# Reading an antibody interface on yeast sulfiredoxin

A glutamine sits in a loop just past the end of a helix in Saccharomyces cerevisiae sulfiredoxin, our target, and both chains of the starting antibody Fv reach toward it. Its amide can give and accept hydrogen bonds, while several arginines lend positive charge to the surrounding site. Nothing here has been assayed: structures and effects on binding are all model predictions.

Target sequence: MSLQSNSVKPTEIPLSEIRRPLAPVLDPQKIDAMVATMKGIPTASKTCSLEQAEAAASAGELPPVDVLGVRVKGQTLYYAFGGCHRLQAYDRRARETQNAAFPVRCRVLPATPRQIRMYLGSSLDIE

Starting binder: VH: EVQLVESGGGLVQPGGSLRLSCAASGFTFSKAYMNWVRQAPGKGLEWVGQINAKVDSYTTHYAESVKGRFTISRDDSKNSLYLQMNSLKTEDTAVYYCARLNTDNPYGIDYWGQGTTVTVSS VL: DIVMTQTPLSLSVTPGQPASISCKSSQSLLSESGISWLNWVLQKPGQSPQRLIYEASNRASGVPDRFSGSGSGTDFTLKISRVEAEDVGVYYCMQSFKYRTFGQGTKLEIK

Computed backbone of the complex, before any changes:
């Protein structure tokens, strides 16, 4: 299956329902800038100029996190496919609001268990 | 020194209304998230609701037991938190505490007021 | 709603002896961020509640080191290594995973 996240309409998934099998590589300033963007405060980072931050803050949104959705036993499981800095920013917002189910703007891409293991690791136990 | 002082408690009949206040001092009130927690006589603590800060558009969240009847608001210029209680029931009888939620690490509720007593009785 | 269950509901302890309180949640309080969203709160007789432990195992400022928190997922424990007279009160566990829910409370008394 081709992953074409740009063609999928964004939806909100609770942060607590998004599984993260891949270890992140993190830039703390990028996380800080993303939190500021969610609050409407433009902040430059290593990978985001002040001009880019101003545009994102004006919109009040981060780019949608791509997640893989797989149907298992009548429910959908969600696996993050990228977006590690954005998910860390959402983690901070969740702690600030004391709600681990903080809504995350996502694009949900349908996937099979085989595709999940192919993309995210062959040893994943999908339940 | 962080201080939280509740007021406005009293005796009210079922179906009535009451407005509680919490005066805050010793911290930057406008940046804090604020909570109401209650304790019925001889019972444990029960969370009532939370109001976030201006940067979060003052969003509010409520326990299911009070949703639709209670409204949390704040006035940052007066360093004050409010609880408007409508359609009161006898089970709303409790001491009501306001509490500050720390929005920096360590996150969570770290200071409580002395409480104000609400009695709902015919 | 996340239900929090404490055991025991009442505890009578000789000064200098240890005490242990269990708290169980109806669902895991461990997020993918690695945070355990479990808190312990103490309400001494005639006083307002005060913060004791946050994130399962971290003592709040000014809390003596005889208090320790532990646990994972759904099972949490508060231990007092040597109970003192000033430790009398009601201990609540509180989840902060989805806003807040308190346990029933455990009343600690000195015998």
């Amino acid at each position: 299956m081709s992953l074409q996240s740009n063609s999928v309409k964004p939806t909100e998934i609770p942060l607590s329902e998004i599984r993260r099998p891949l270890a992140p590589v993190l830039d703390p300033q990028k996380i800080d800038a993303m939190v500021a963007t969610m609050k409407g405060i433009p902040t430059a980072s290593k990978t985001c100029s002040l001009e880019q931050a101003e545009a994102a803050a004006s919109a009040g949104e981060l780019p949608p996190v791509d997640v893989l959705g797989v149907r298992v036993k009548g429910q959908t499981l969600y696996y993050a496919f990228g977006g590690c800095h954005r998910l860390q920013a959402y983690d901070r917002r969740a702690r600030e609001t004391q709600n681990a189910a903080f809504p995350v703007r996502c694009r949900v891409l349908p996937a099979t268990p085989r595709q999940i293991r192919m993309y995210l690791g062959s040893s994943l136990d999908i339940e | 020194e962080v201080q939280l002082v509740e007021s406005g408690g009293g005796l009210v009949q079922p179906g009535g209304s009451l407005r509680l206040s919490c005066a805050a001092s010793g911290f930057t009130f406008s940046k804090a998230y604020m909570n109401w927690v209650r304790q019925a006589p001889g019972k444990g603590l029960e969370w009532v609701g939370q109001i976030n800060a201006k940067v979060d558009s003052y969003t509010t969240h409520y326990a299911e037991s009070v949703k639709g009847r209670f409204t949390i608001s704040r006035d940052d210029s007066k360093n004050s938190l409010y609880l408007q209680m409508n359609s009161l029931k006898t089970e709303d009888t409790a001491v009501y505490y306001c509490a500050r939620l720390n929005t920096d690490n360590p996150y969570g509720i770290d200071y409580w007021g002395q409480g104000t007593t609400v009695t709902v009785s015919s | 709603d996340i239900v929090m269950t404490q055991t025991p509901l009442s505890l009578s302890v000789t000064p200098g002896q240890p005490a242990s309180i269990s708290c169980k949640s109806s669902q895991s309080l461990l997020s993918e961020s690695g945070i355990s969203w479990l808190n312990w709160v103490l309400q001494k007789p005639g006083q307002s509640p005060q913060r004791l432990i946050y994130e399962a195992s971290n003592r709040a400022s000014g809390v003596p080191d005889r208090f320790s928190g532990s646990g994972s997922g759904t099972d949490f424990t508060l231990k007092i290594s040597r109970v003192e007279a000033e430790d009398v009160g009601v201990y609540y566990c509180m989840q902060s995973f989805k806003y807040r829910t308190f346990g029933q409370g455990t009343k600690l008394e000195i015998k």

Binder residues are marked HC (heavy chain) or LC (light chain), and unmarked residues, such as that glutamine, Q98, belong to the target. Numbering is sequential along each chain and follows no antibody scheme. Each round modifies the parent, meaning the best design so far.

## Round 1: LC S96->H

LC S96, in CDR-L3, hydrogen-bonds to the target's Q98. In terms of predicted binding, histidine here makes the binder inferior to the parent, which stays.

The histidine keeps that bond and also packs against Q98, but HC Y33 loses R93 and E96, and LC E32 loses its bond to the R20 backbone. Fitting the larger ring probably disturbs contacts farther away.

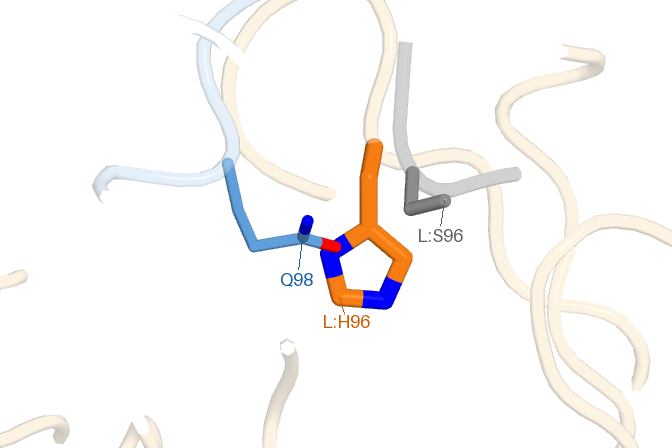
LC S96->H beside Q98, with the old side chain in gray, the new one in orange and the target in blue. These views use one predicted model apiece and draw its polar contacts as dashes; the text counts only contacts that most of the models share.

## Round 2: HC G108->Y, LC W37->D and LC F97->M

HC G108, in CDR-H3, grazes Q98. LC W37, in CDR-L1, covers A94, R95, Q98 and A100, while LC F97, in CDR-L3, meets S16 and A100. These substitutions leave the modelled hold far looser than the parent's and are dropped.

No reliable pose emerges. Trading a broad aromatic surface for a small carboxylate is a plausible cause, but the three effects cannot be separated.

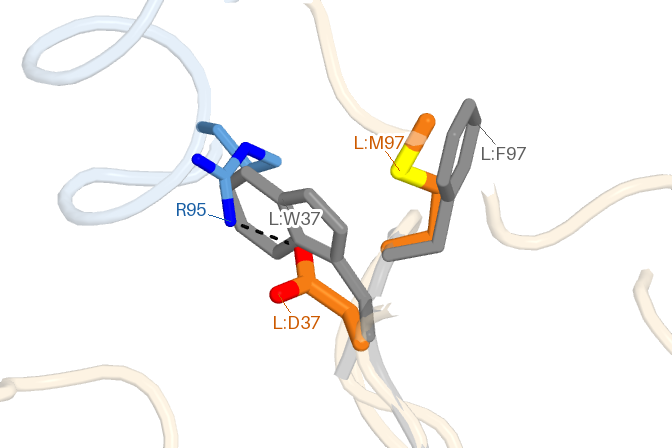
LC W37->D and LC F97->M near R95, with the old binder laid onto the new pose.

## Round 3: LC F97->A

LC F97 rests against S16 and A100 and shares a backbone hydrogen bond with A100. The alanine variant's computed interaction loses strength against the parent, so phenylalanine stays.

The backbone bond survives, but the packing on both residues disappears. The ring therefore seems to supply something a methyl group cannot.

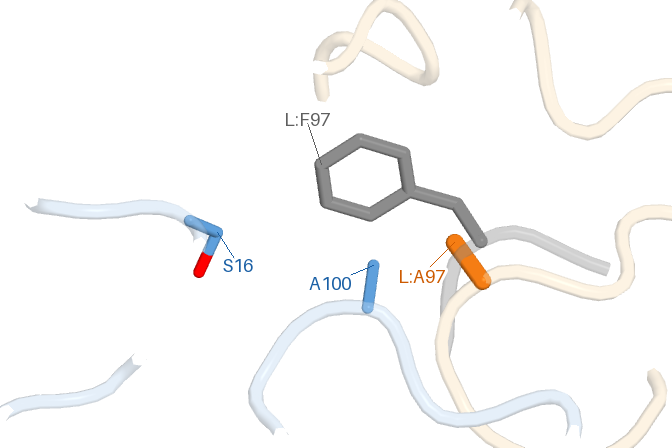
LC F97->A beside S16 and A100.

## Round 4: HC Y107->E

HC Y107, in CDR-H3, lies against R95 and E96 on the helix. With glutamate here, predicted binding holds steady, and the parent is retained.

The glutamate only brushes Q98 and makes no salt bridge with R95. The pose shifts, bringing HC L101 and HC T103 onto T97 and HC P106 onto R95, which may offset the lost contacts.

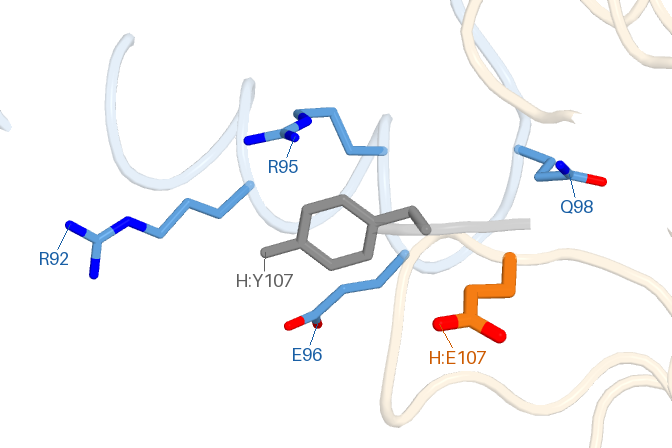
HC Y107->E with R92, R95, E96 and Q98.

## Round 5: HC Y33->F

HC Y33, in CDR-H1, hydrogen-bonds to R93 and touches E96 and T97. As I read the prediction, removing its hydroxyl is a non-event for binding, and tyrosine stays.

Phenylalanine keeps only T97, while contacts around Q98 and N99 rearrange. The hydroxyl looks dispensable, perhaps because HC D56 already holds R93 in a salt bridge.

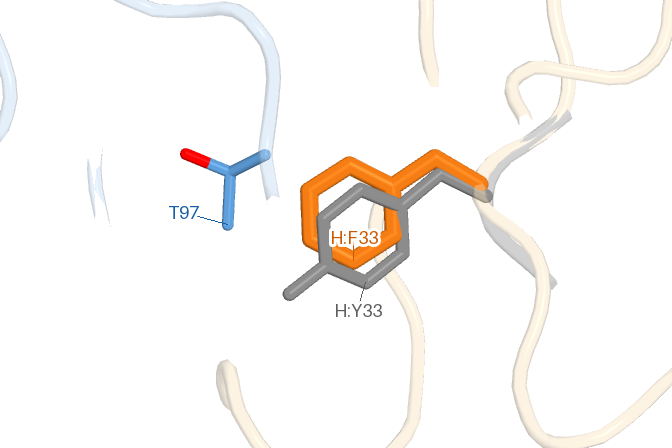
HC Y33->F beside T97, with the old binder laid onto the new pose.

## Round 6: LC R100->T

LC R100, in CDR-L3, leans on Q98 without hydrogen-bonding to it. With threonine, the direction of predicted binding is upward, and this variant becomes the parent.

The threonine hydrogen-bonds to Q98, as HC Q50 and the LC Y99 backbone now do too, although LC S96 gives up its bond. A short, neutral side chain probably lets the glutamine settle among more polar partners.

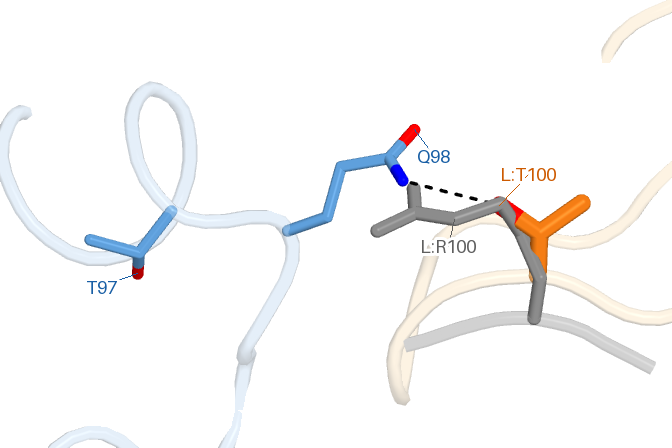
LC R100->T beside T97 and Q98.

## Round 7: LC T100->N

The newly placed LC T100 hydrogen-bonds to Q98. For modelled binding, asparagine makes the binder slightly superior to the parent and is carried forward.

It preserves that bond, while LC S96 packing and an LC Y99 backbone bond to Q98 are lost. The contacts do not explain the small gain, though two amides may pair with better geometry.

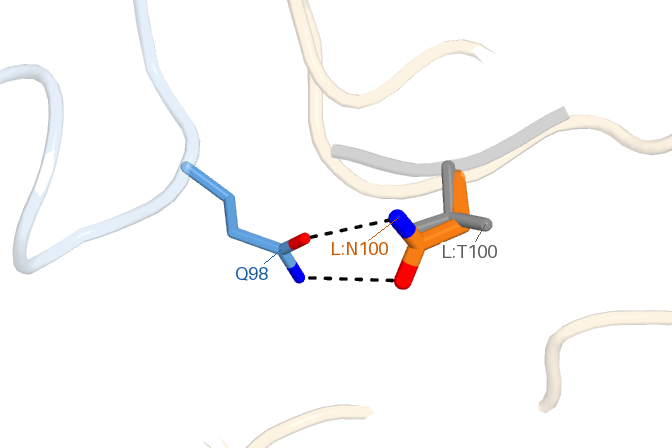
LC T100->N beside Q98.

## Round 8: HC L101->F, LC E32->K and LC N100->T

HC L101, in CDR-H3, packs against Q98, and LC N100 hydrogen-bonds to it. LC E32, in CDR-L1, touches R19 and R20 and bonds to the R20 backbone. The combination leaves the expected hold far looser, so the parent stands.

The complex cannot be placed with confidence. Returning to threonine undoes only a slight gain, so suspicion falls on crowding by phenylalanine, the charge reversal, or the substitutions acting together.

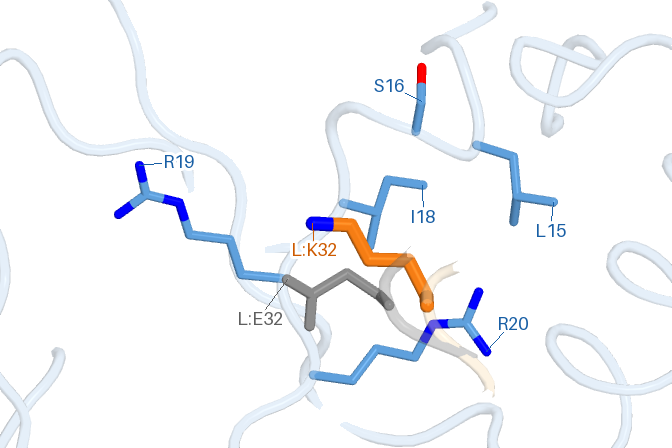
LC E32->K near S16, I18, R19 and R20.

## Round 9: LC W37->Y

LC W37 spans A94, R95, Q98 and A100, where helix gives way to loop. The tyrosine variant's predicted interaction keeps about the strength of the parent, and tryptophan remains.

Tyrosine reaches only R95 and A100, while LC Y99 gains packing on Q98. A smaller aromatic ring apparently suffices here.

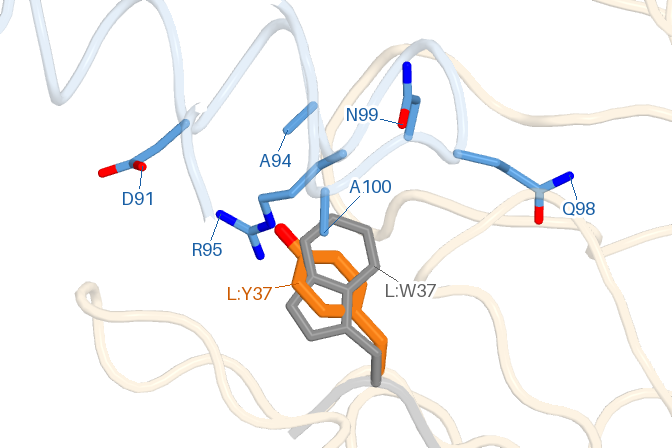
LC W37->Y among A94, R95, Q98 and A100.

## Round 10: LC E32->K, LC W37->Y and LC S96->T

LC E32 engages R19 and R20, LC W37 covers the helix end, and LC S96 now only skims Q98. Computed binding deteriorates versus the parent, and the set is discarded.

Lysine touches R20 without the backbone bond, tyrosine keeps R95 and A100, and threonine hardly reaches Q98. Packing on K39, D91 and E96 is also lost, so several small costs may be adding up.

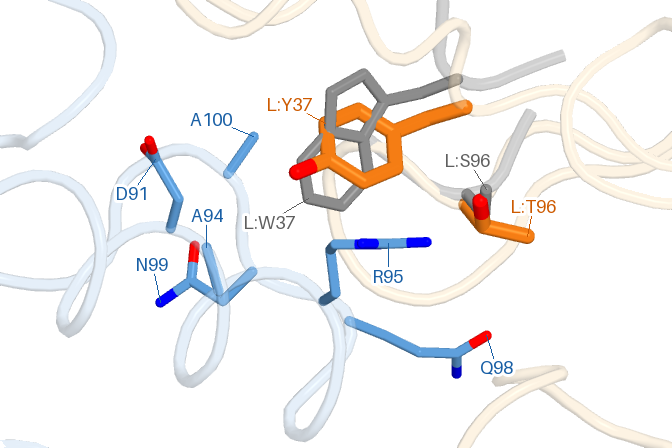
LC W37->Y and LC S96->T near A94, R95, Q98 and A100.

## Round 11: LC E32->V

LC E32 lies along R19 and R20, bonded to the latter's backbone. To my eye, the prediction makes valine neither a gain nor a loss for binding, and the parent is unchanged.

Valine retains only the R20 packing. An acid beside two arginines looks valuable, but this one has no salt bridge to them, and its charge seems to add little.

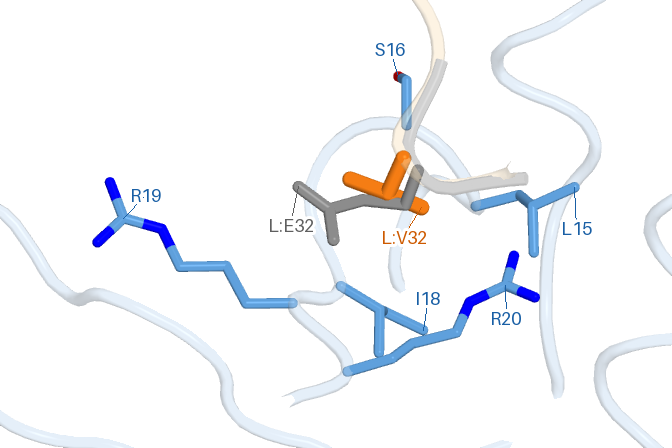
LC E32->V near S16, I18, R19 and R20.

## Round 12: LC S33->M

LC S33, in CDR-L1, touches D91. With methionine, expected binding moves in neither direction, so serine stays.

The longer side chain reaches R95 as well as D91, but HC Y33 loses its bond to R93 and HC V55 leaves K39. The local gain and distant losses may cancel.

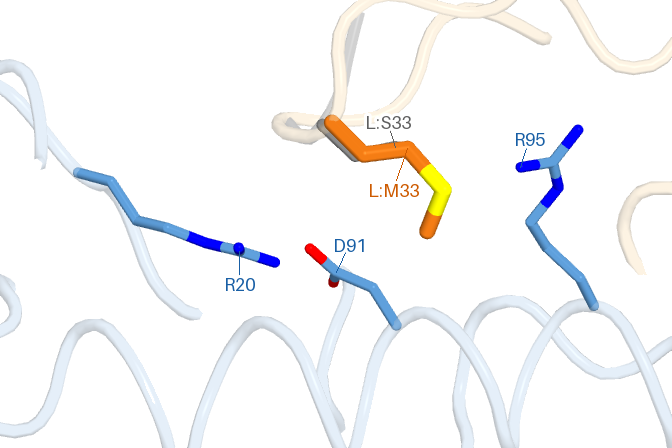
LC S33->M with R20, D91 and R95.

## Round 13: HC G108->P, LC S31->T and LC E32->K

Neither HC G108 nor LC S31, in CDR-L1, has a steady target contact in this parent, while LC E32 engages R19 and R20. In predicted binding, the trio makes the binder slightly superior to the parent, and all three are carried forward.

CDR-L1 changes partners. Threonine packs against S16, and lysine touches S16, E17 and R19 while its backbone hydrogen-bonds to that of S16. Proline grazes Q98. The new fit may outweigh the repulsion between lysine and R19, but no single substitution can take the credit.

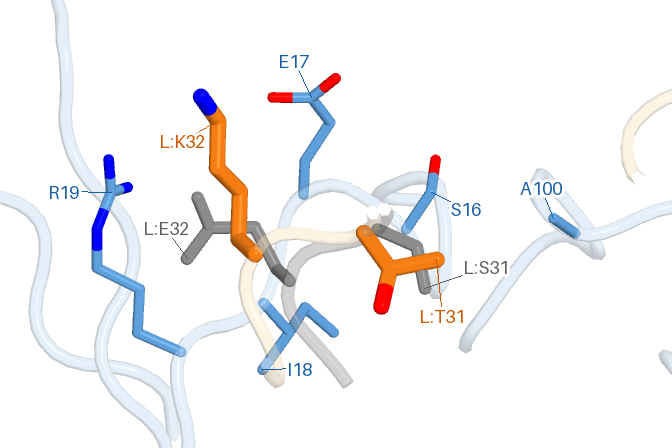
LC E32->K and LC S31->T near S16, E17 and R19, with the old binder laid onto the new pose.

## Round 14: HC P108->L, LC T31->D and LC W37->Y

HC P108 skims Q98, LC T31 rests on S16, and LC W37 now covers A94, R95, N99 and A100. Replacing them leaves the modelled hold far looser, and the parent stays.

Leucine and aspartate find no stable contact, and tyrosine scarcely reaches R95. The bonds from LC K32 to S16 and HC Q50 to Q98 vanish, suggesting that two parts of the interface loosen at once.

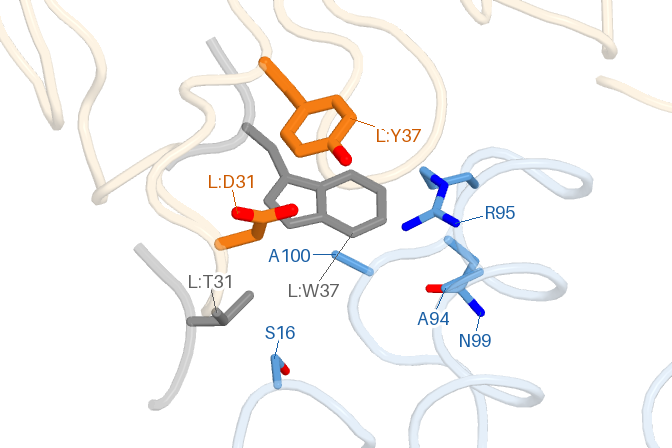
LC W37->Y and LC T31->D with S16, A94, R95, N99 and A100.

## Round 15: HC N105->G, LC K32->D and LC N100->R

HC N105, in CDR-H3, has no lasting target contact. LC K32 lies along S16, E17 and R19, and LC N100 bonds to Q98. The variant's computed interaction loses a great deal of strength against the parent, and it is set aside.

Glycine brushes R95 and E96, and aspartate bonds to the R20 backbone in place of S16. Arginine only grazes T97 and Q98, and HC Q50 loses its bond to Q98. Disrupting the arrangement from round 6 likely contributes.

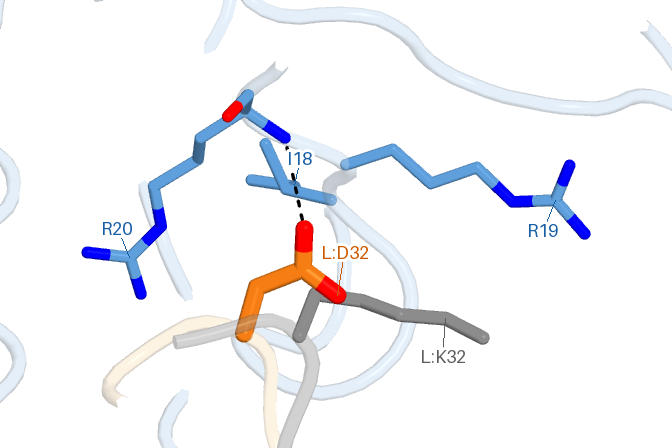
LC K32->D near I18, R19 and R20, with the old binder laid onto the new pose.

## Round 16: LC W37->Y

LC W37, touching A94, R95, N99 and A100, is now replaced alone in the current parent. Predicted binding holds steady, and tryptophan is kept.

Tyrosine packs only against A100, but LC E55 gains packing on R95 and LC S33 bonds to R20, perhaps compensating. Round 14's large loss thus appears to need one or both of its other substitutions.

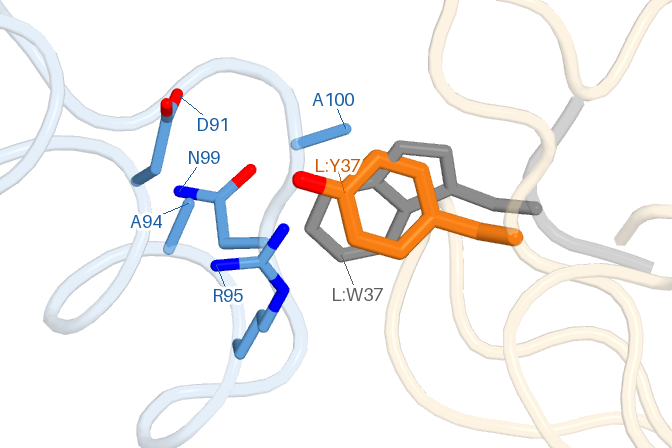
LC W37->Y among D91, A94, R95, N99 and A100.

## Round 17: LC F97->Y

LC F97 now meets A100 through both packing and a backbone hydrogen bond. The way I see the prediction, tyrosine is a non-event for binding, so the parent stands.

Both contacts persist, and the added hydroxyl finds no target partner. Read alongside round 3, this suggests that the ring is the useful part.

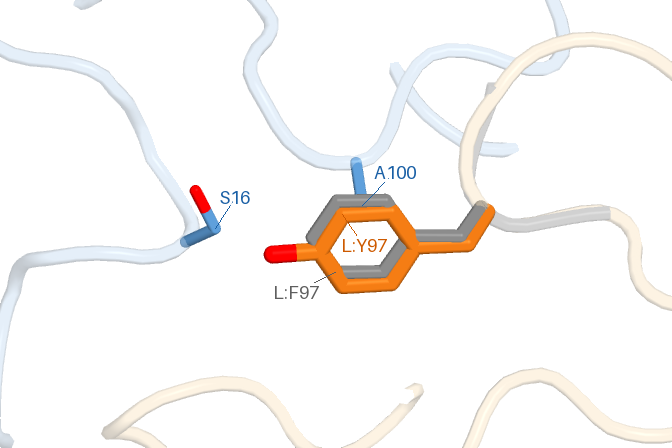
LC F97->Y beside S16 and A100.

## Round 18: HC P108->E, LC K32->A and LC N100->S

HC P108 brushes Q98, LC K32 meets S16, E17 and R19, and LC N100 bonds to Q98. The direction of computed binding is slightly downward, and none of the three is kept.

Glutamate makes no steady contact. Alanine preserves the S16 backbone bond and touches E17, I18 and R19, while serine still bonds to Q98. Keeping both bonds may be why the cost is small.

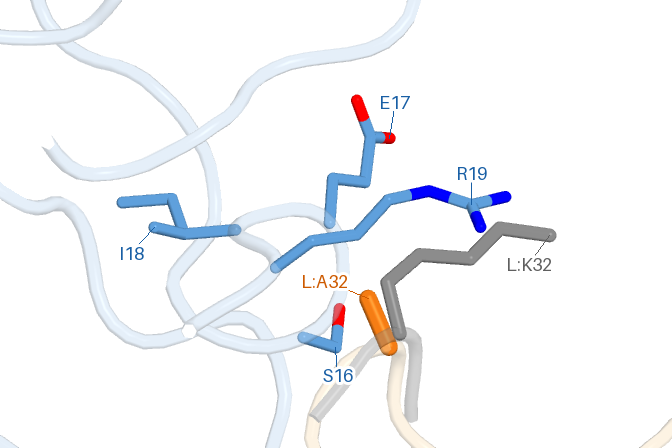
LC K32->A beside S16, E17, I18 and R19.

## Round 19: HC N35->E, HC L101->P and LC W37->R

HC N35, in CDR-H1, just reaches Q98. HC L101 packs against E96 and Q98, and LC W37 covers the helix end. In expected binding, these substitutions make the binder inferior to the parent and are dropped.

Glutamate gains a bond to Q98, but HC Q50 loses its own. Proline gives up most of the leucine's packing, and arginine sits near the like-charged R95. Lost packing and repulsion plausibly share the blame.

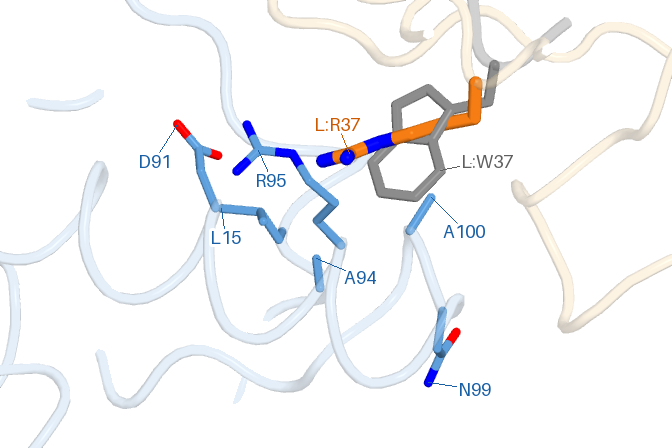
LC W37->R near D91, A94, R95, N99 and A100.

## The resulting design

The best design overall comes from round 13 and carries HC G108->P, LC S31->T, LC E32->K and LC R100->N. It is predicted to bind far better than the start, with moderate confidence in the modelled interface.

Final binder: VH: EVQLVESGGGLVQPGGSLRLSCAASGFTFSKAYMNWVRQAPGKGLEWVGQINAKVDSYTTHYAESVKGRFTISRDDSKNSLYLQMNSLKTEDTAVYYCARLNTDNPYPIDYWGQGTTVTVSS VL: DIVMTQTPLSLSVTPGQPASISCKSSQSLLTKSGISWLNWVLQKPGQSPQRLIYEASNRASGVPDRFSGSGSGTDFTLKISRVEAEDVGVYYCMQSFKYNTFGQGTKLEIK

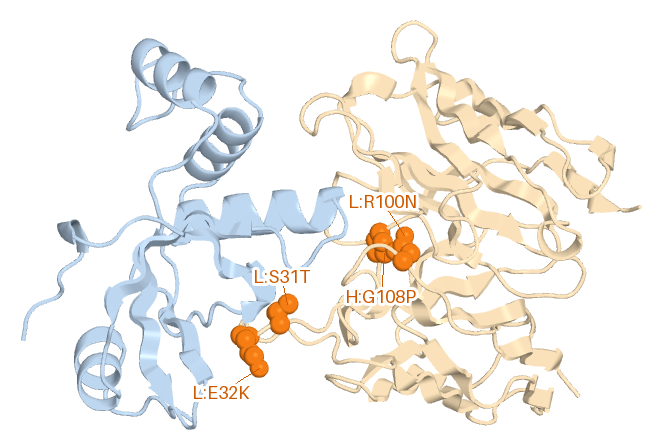
The whole final complex, with the target in pale blue, the binder in pale orange and side chains that differ from the start as orange spheres.

## What this target wants from a binder

The predictions favor surrounding Q98 with neutral hydrogen-bonding partners. The clearest evidence is at LC position 100, where threonine improves on arginine and asparagine adds a little more. HC Q50 supplies another bond, and HC L101 packs alongside.

They also favor aromatic rings near R95 and A100: tryptophan or tyrosine at LC position 37, and phenylalanine or tyrosine at LC position 97. Near S16, the fit of CDR-L1 seems to matter more than the charge at LC position 32, although LC T31, LC K32 and HC P108 are supported only as a group. HC Y33 and HC D56 hold R93, but the tyrosine's hydroxyl appears optional.

The predictions disfavor histidine at LC position 96 and alanine at LC position 97. Charged residues at LC position 37, and phenylalanine or proline in place of HC L101, also look worth avoiding, though that evidence comes only from combined substitutions.